User: Which surface does this minibinder cover on its target, a bacterial HEPN domain-containing protein?

Target: MSNLDEILTLTLKKANDKLKAAKIDLENNLYDDSASRSYYAVYHFISAILLTKELSFSSHNQTLGAFNKEFVHQGIFPKNFTKMIYQLFSARETGDYDIRSDINKEKAVQYLDNASIIVAEIHKYLTDQGFIK

Starting binder, 64 residues: NEEIEELEERIRELAEELEQLIEMLDEIGEDDDDDREVRRQLRVDIIATQISLAIAEAILRRLQ

In silico complex, binder last:
Amino acid sequence: MSNLDEILTLTLKKANDKLKAAKIDLENNLYDDSASRSYYAVYHFISAILLTKELSFSSHNQTLGAFNKEFVHQGIFPKNFTKMIYQLFSARETGDYDIRSDINKEKAVQYLDNASIIVAEIHKYLTDQGFIK
Amino acid sequence: NEEIEELEERIRELAEELEQLIEMLDEIGEDDDDDREVRRQLRVDIIATQISLAIAEAILRRLQ
């Protein structure tokens, strides 16, 4: 197992753990926390897939922008991923830092579903390309 | 000077962030209400980044 294979495998596990935590938060009516965990599952896995292009950034916006440029714009993932990812980012900003947050159950469910789709598609890509088993 | 070099690096990072936010805005459609809200929030983030960049540039000018 290469170092990259190990990093990607461990990051996938952490993303799935975050999705599990987001579902638990959702079931306990903790919608802001669920949204934040949904975002971080995607963010960490996007950071990991960028390593296949030897790219790494400290900024969330640079990380999301690079993923859009290198993967979504190139047609590797559906064009609506750009909107879905930015919605997750915005929800995390609101839920973590805005005392007026109004994330309801319907929104939190949608964020978790979208995060699950993105993580699954990135996982499939990494497996298909031979980066992980 | 370390202070100046760190500030120059931050300015480059903010400029790259701004470019990427503008590219993301260009890729969001106008097909539904969700698209409109995403575009509105992106414009807010763009303005915030522009302000941060202007402040960093002003500080750099004072240090030189």

Reply: The site is a mostly helical patch, running from S59 to E93 of the target, that mixes polar, charged and hydrophobic side chains. All structures and binding effects here are computed, not measured.

User: Each step mutates the parent, the best binder so far. Is binding preserved with L21K+I28M?

Reply: No, it's predicted to be reduced. The mutations put a charge in helix 1 and a flexible side chain in the loop. Neither design docks reliably, so contacts can't explain the loss.

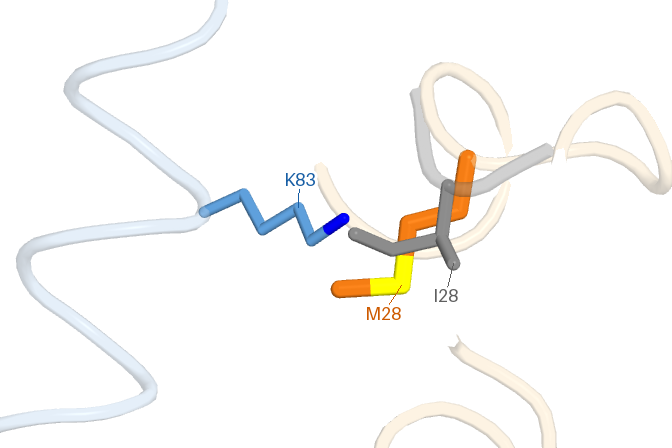
I28M near target K83, with the old binder laid onto the new pose; old side chains are gray, new ones orange and target residues blue. In every panel, a dashed line is a polar contact in that particular model; the discussion ignores those that don't recur across predictions.

User: What happens to binding with E13A+V38R?

Reply: Predicted binding decreases. Helix 1 loses an acid, and helix 2 trades a small hydrophobic residue for a long cation. There is still no dependable pose to interpret.

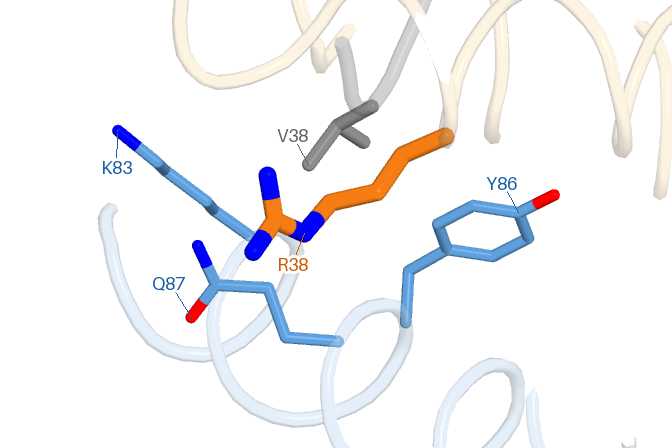
V38R beside target K83, Y86 and Q87.

User: Does Q20H+V38H+Q41W leave binding better or worse?

Reply: Worse, by prediction. Both helices gain rings, but the binder's placement stays uncertain and the cause is unclear. The starting design remains the parent.

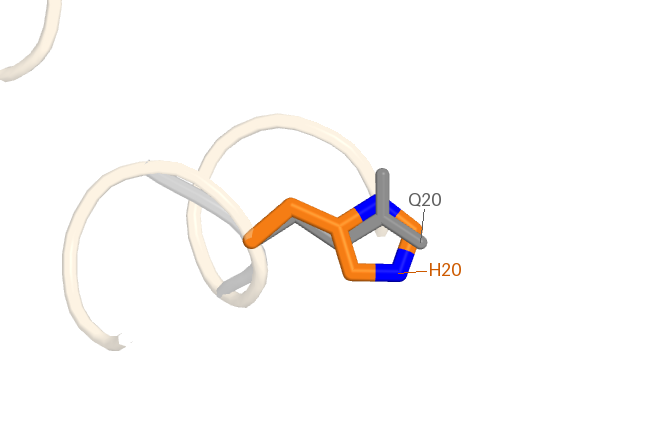
Q20H, with the old binder laid onto the new pose and no target residue close enough to draw.

User: Judge E27D+I28V: does binding drop?

Reply: No, it's predicted to climb, and a credible pose appears. Binder D27, ending helix 1, hydrogen-bonds to target N68 and H73 and rests against H73 and T82. In the binder's loop, V28 meets target K83. Shorter side chains may let this corner sit closer, though neither mutation can take sole credit. Both carry forward.

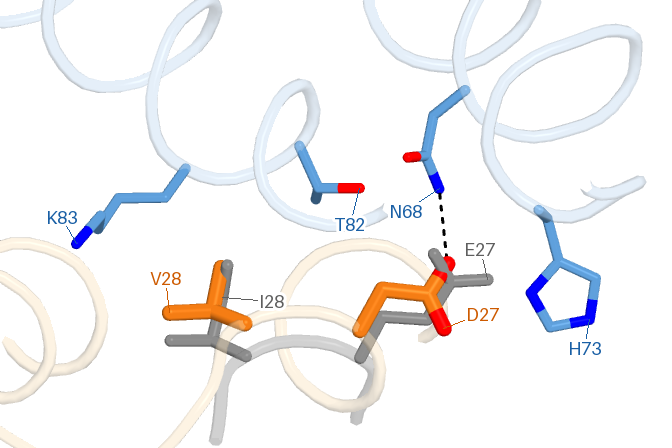
E27D+I28V with target N68, H73, T82 and K83.

User: Weaker or stronger with D27E+Q41E?

Reply: Weaker, in the model. Binder E27 keeps target H73 but loses the bond to N68, suggesting aspartate's length fits better. In helix 2, Q41 touches target Y86 and makes a backbone hydrogen bond with it, whereas E41 bonds to S90 instead. Binder M24 also loses target I85.

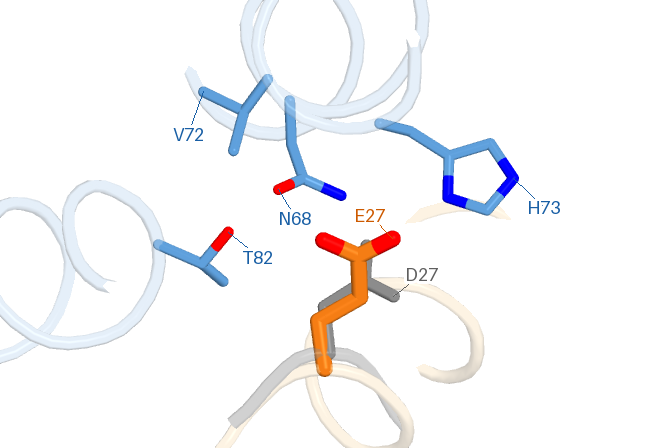
D27E among target N68, V72, H73 and T82.

User: Predict the consequence of E13Y+G29T+D34S for target engagement.

Reply: Weaker engagement is expected. Binder Y13 hydrogen-bonds to target Q62, and S34 to target K83 and Q87, residues their predecessors only graze. Loop position 29 has no lasting contact either way. These gains don't explain the decline; losing a flexible glycine or an acid near K83 might.

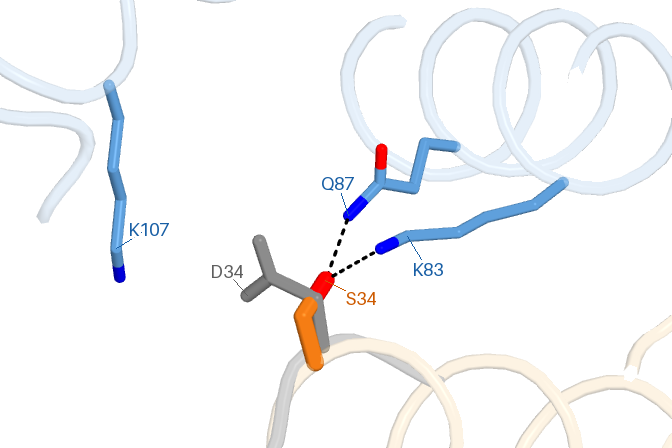
D34S near target K83, Q87 and K107.

User: Does E17T+D35R+L42W preserve binding?

Reply: Yes, predicted binding is essentially preserved, in a shifted pose. Binder L42 touches only target Y86, while W42 also reaches N61, L64 and F89. However, T17 loses target N61, and R35 gives up a salt bridge to target K83, as does binder D32. Binder E19 gains one with target K69. Gains and losses may cancel, and the parent stays.

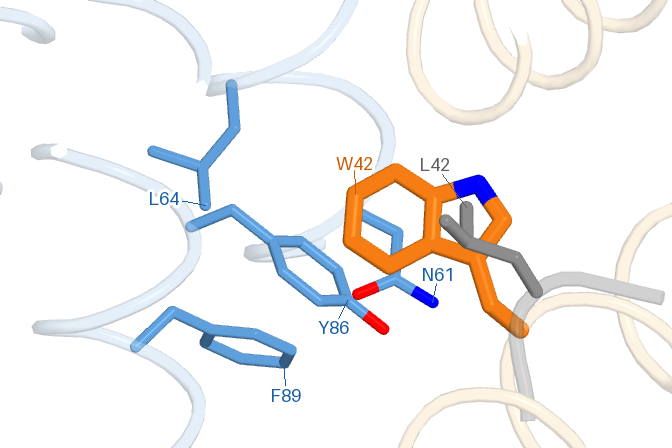
L42W with target N61, L64, Y86 and F89, the old binder laid onto the new pose.

User: Suppose the next step introduces D27L+D34Q. What happens?

Reply: Modelled binding decreases sharply, and docking becomes unreliable. Leucine can't reproduce binder D27's hydrogen bonds to target N68 and H73, a plausible cause. D34Q also removes a charge near target K83 and may contribute.

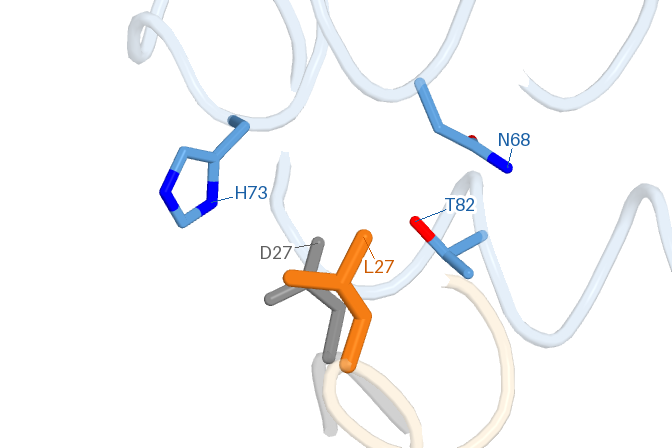
D27L beside target N68, H73 and T82.

User: Is M24N+L42W better or worse than the parent?

Reply: Worse, as predicted, with no trustworthy pose. The parent's M24 nestles among target L64, G65, N68, T82, I85 and Y86, a largely hydrophobic pocket that short, polar asparagine probably suits poorly. The added bulk at binder 42, beside target Y86, could matter too.

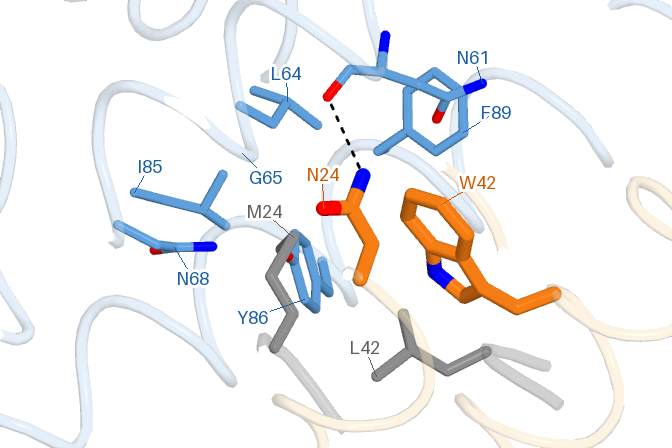
M24N+L42W with target residues including L64, I85, Y86 and F89.

User: Does binding drop with L21A+D34S+L42R?

Reply: Yes, the predicted drop is large, and the pose is no longer dependable. Arginine replaces a leucine lying against target Y86, and serine removes the acid near target K83. Binder L21 only brushes target N61, but trimming it might loosen the binder's own packing.

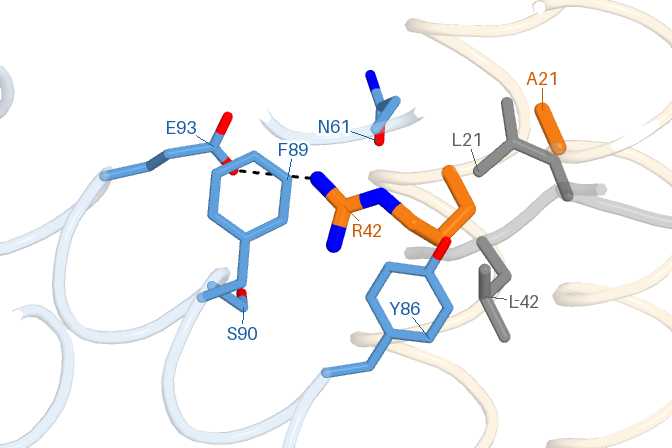
L42R+L21A with target N61, Y86, F89, S90 and E93.

User: D34E+Q41N+L42F: weaker or stronger?

Reply: Weaker, the prediction says. Binder E34 gains a salt bridge to target K83 and hydrogen bonds to Q87 and Q110, while N41 and F42 keep contact with target Y86. But binder M24 loses Y86, and V28 and D32 lose K83. The new polar contacts may come at the expense of the existing fit.

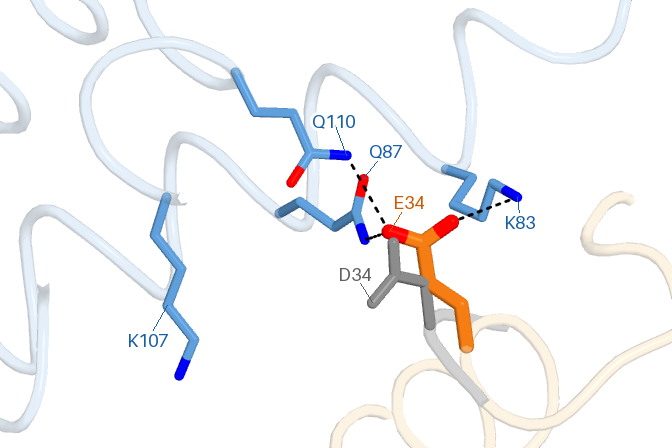
D34E with target K83, Q87, K107 and Q110.

User: What should E17L+E23M+D45S do to engagement?

Reply: It is predicted to strengthen it. Binder L17 still lies against target N61 and Q62, without glutamate's hydrogen bond. M23 keeps contact with target K69 and H73, and S45 keeps the hydrogen bond to target Y86, though binder Q41 loses its own. Contacts alone don't explain the gain; burying fewer charges may help. All three mutations join the parent.

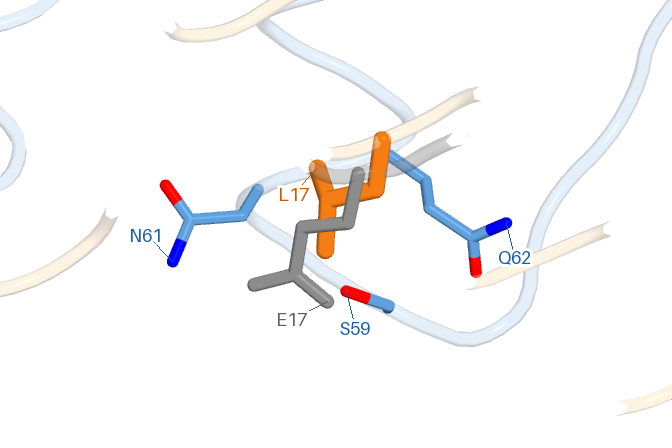
E17L near target S59, N61 and Q62.

User: Is binding preserved in the E13Y+L42W variant?

Reply: No, it's predicted to be greatly reduced, with no reliable docking. The parent's E13 hardly reaches target Q62, and its L42 sits against target Y86. Two large rings may crowd this arrangement, but L42W also appears in a variant that holds level, so context seems to matter.

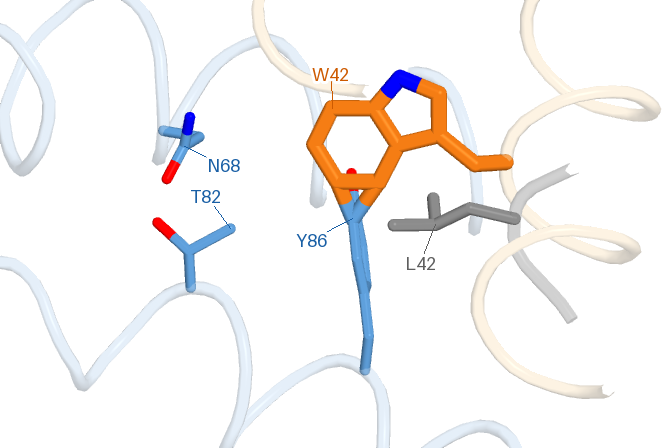
L42W with target N68, T82 and Y86.

User: And what happens with E16D+L17K+V38T?

Reply: Computed binding decreases steeply, and the placement becomes uncertain. In the parent, E16 has no stable contact, L17 meets target N61 and Q62, and V38 fits against target K83, Y86 and Q87. Threonine's hydroxyl may be costly to bury there, but its effect can't be separated from the helix 1 mutations.

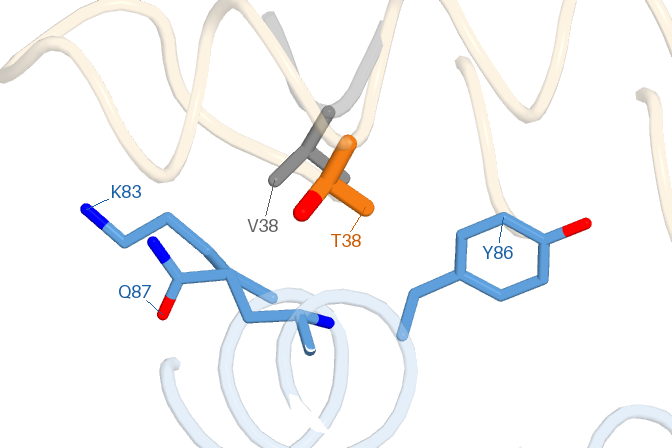
V38T with target K83, Y86 and Q87, the variant laid onto the parent's pose.

User: Tell me whether L17K+Q20M+M24F binds better or worse.

Reply: Better, according to the prediction. Binder K17 keeps target N61, reaches F89 and forms a salt bridge with E93. Position 20 moves from target G65 to N61, L64 and F89, while F24 adds target L64 to methionine's contacts with N68, T82, I85 and Y86. Binder E16 and L21 also engage, although M23 loses target H73 and D32 its bridge to K83.

Fuller hydrophobic coverage plausibly drives the gain. Since L17K also occurs in the previous step, its value probably depends on its neighbors. All three carry forward.

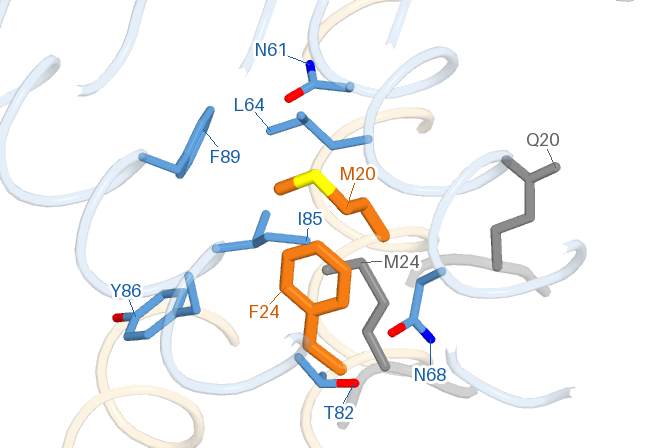
M24F+Q20M with target N61, L64, N68, T82, I85, Y86 and F89.

User: Judge E13Y+S45D: does binding drop?

Reply: No, predicted binding holds steady. Where binder E13 only skims target N61, Y13 makes a backbone hydrogen bond with it and also bonds to target E93. Either residue at binder 45 bonds to target Y86. The extra bonds bring no evident benefit, so the parent stays.

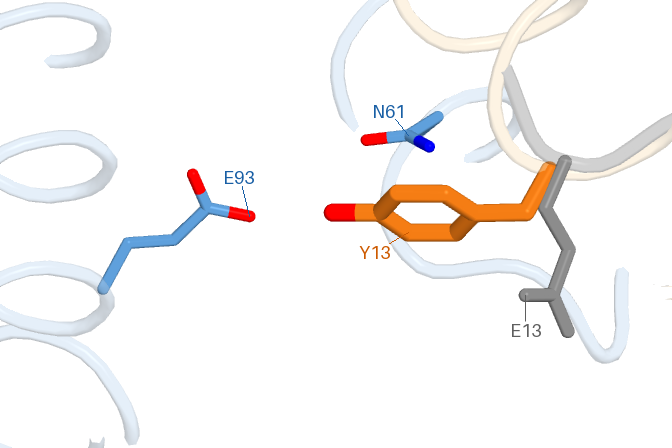
E13Y beside target N61 and E93.

User: Which design is best overall?

Reply: The one carrying E17K+Q20M+E23M+M24F+E27D+I28V+D45S. It is predicted to bind far better than the start, with a confidently modelled interface.

Final binder: NEEIEELEERIRELAEKLEMLIMFLDDVGEDDDDDREVRRQLRVSIIATQISLAIAEAILRRLQ

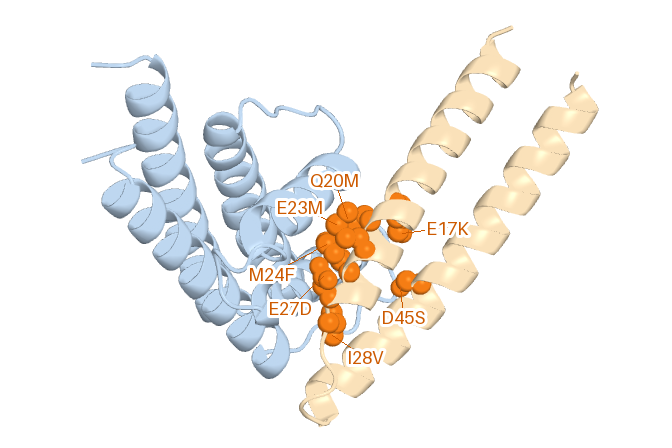
The final complex, with the target pale blue, the binder pale orange and side chains that differ from the start as orange spheres.

User: What does this target want from a binder?

Reply: The predictions favor a hydrophobic face on helix 1, with M20, L21 and F24 covering target L64, I85, Y86 and F89, and M23 against target K69. Polar contacts flank it: binder K17 pairs with target E93, and a short acid at 27 bonds to target N68 and H73, next to a compact V28. On helix 2, they favor modest hydrophobic side chains at 38 and 42 and a small hydrogen-bonding one at 45, all around target Y86, with acids at 34 and 35 facing target K83.

Variants with a longer or nonpolar residue at binder 27, or a polar one at 24 or 38, fare worse, and none with extra bulk or charge at 42 improves. Because the mutations always come in groups, these are inferences about what to avoid, and added hydrogen bonds alone don't ensure better predicted binding.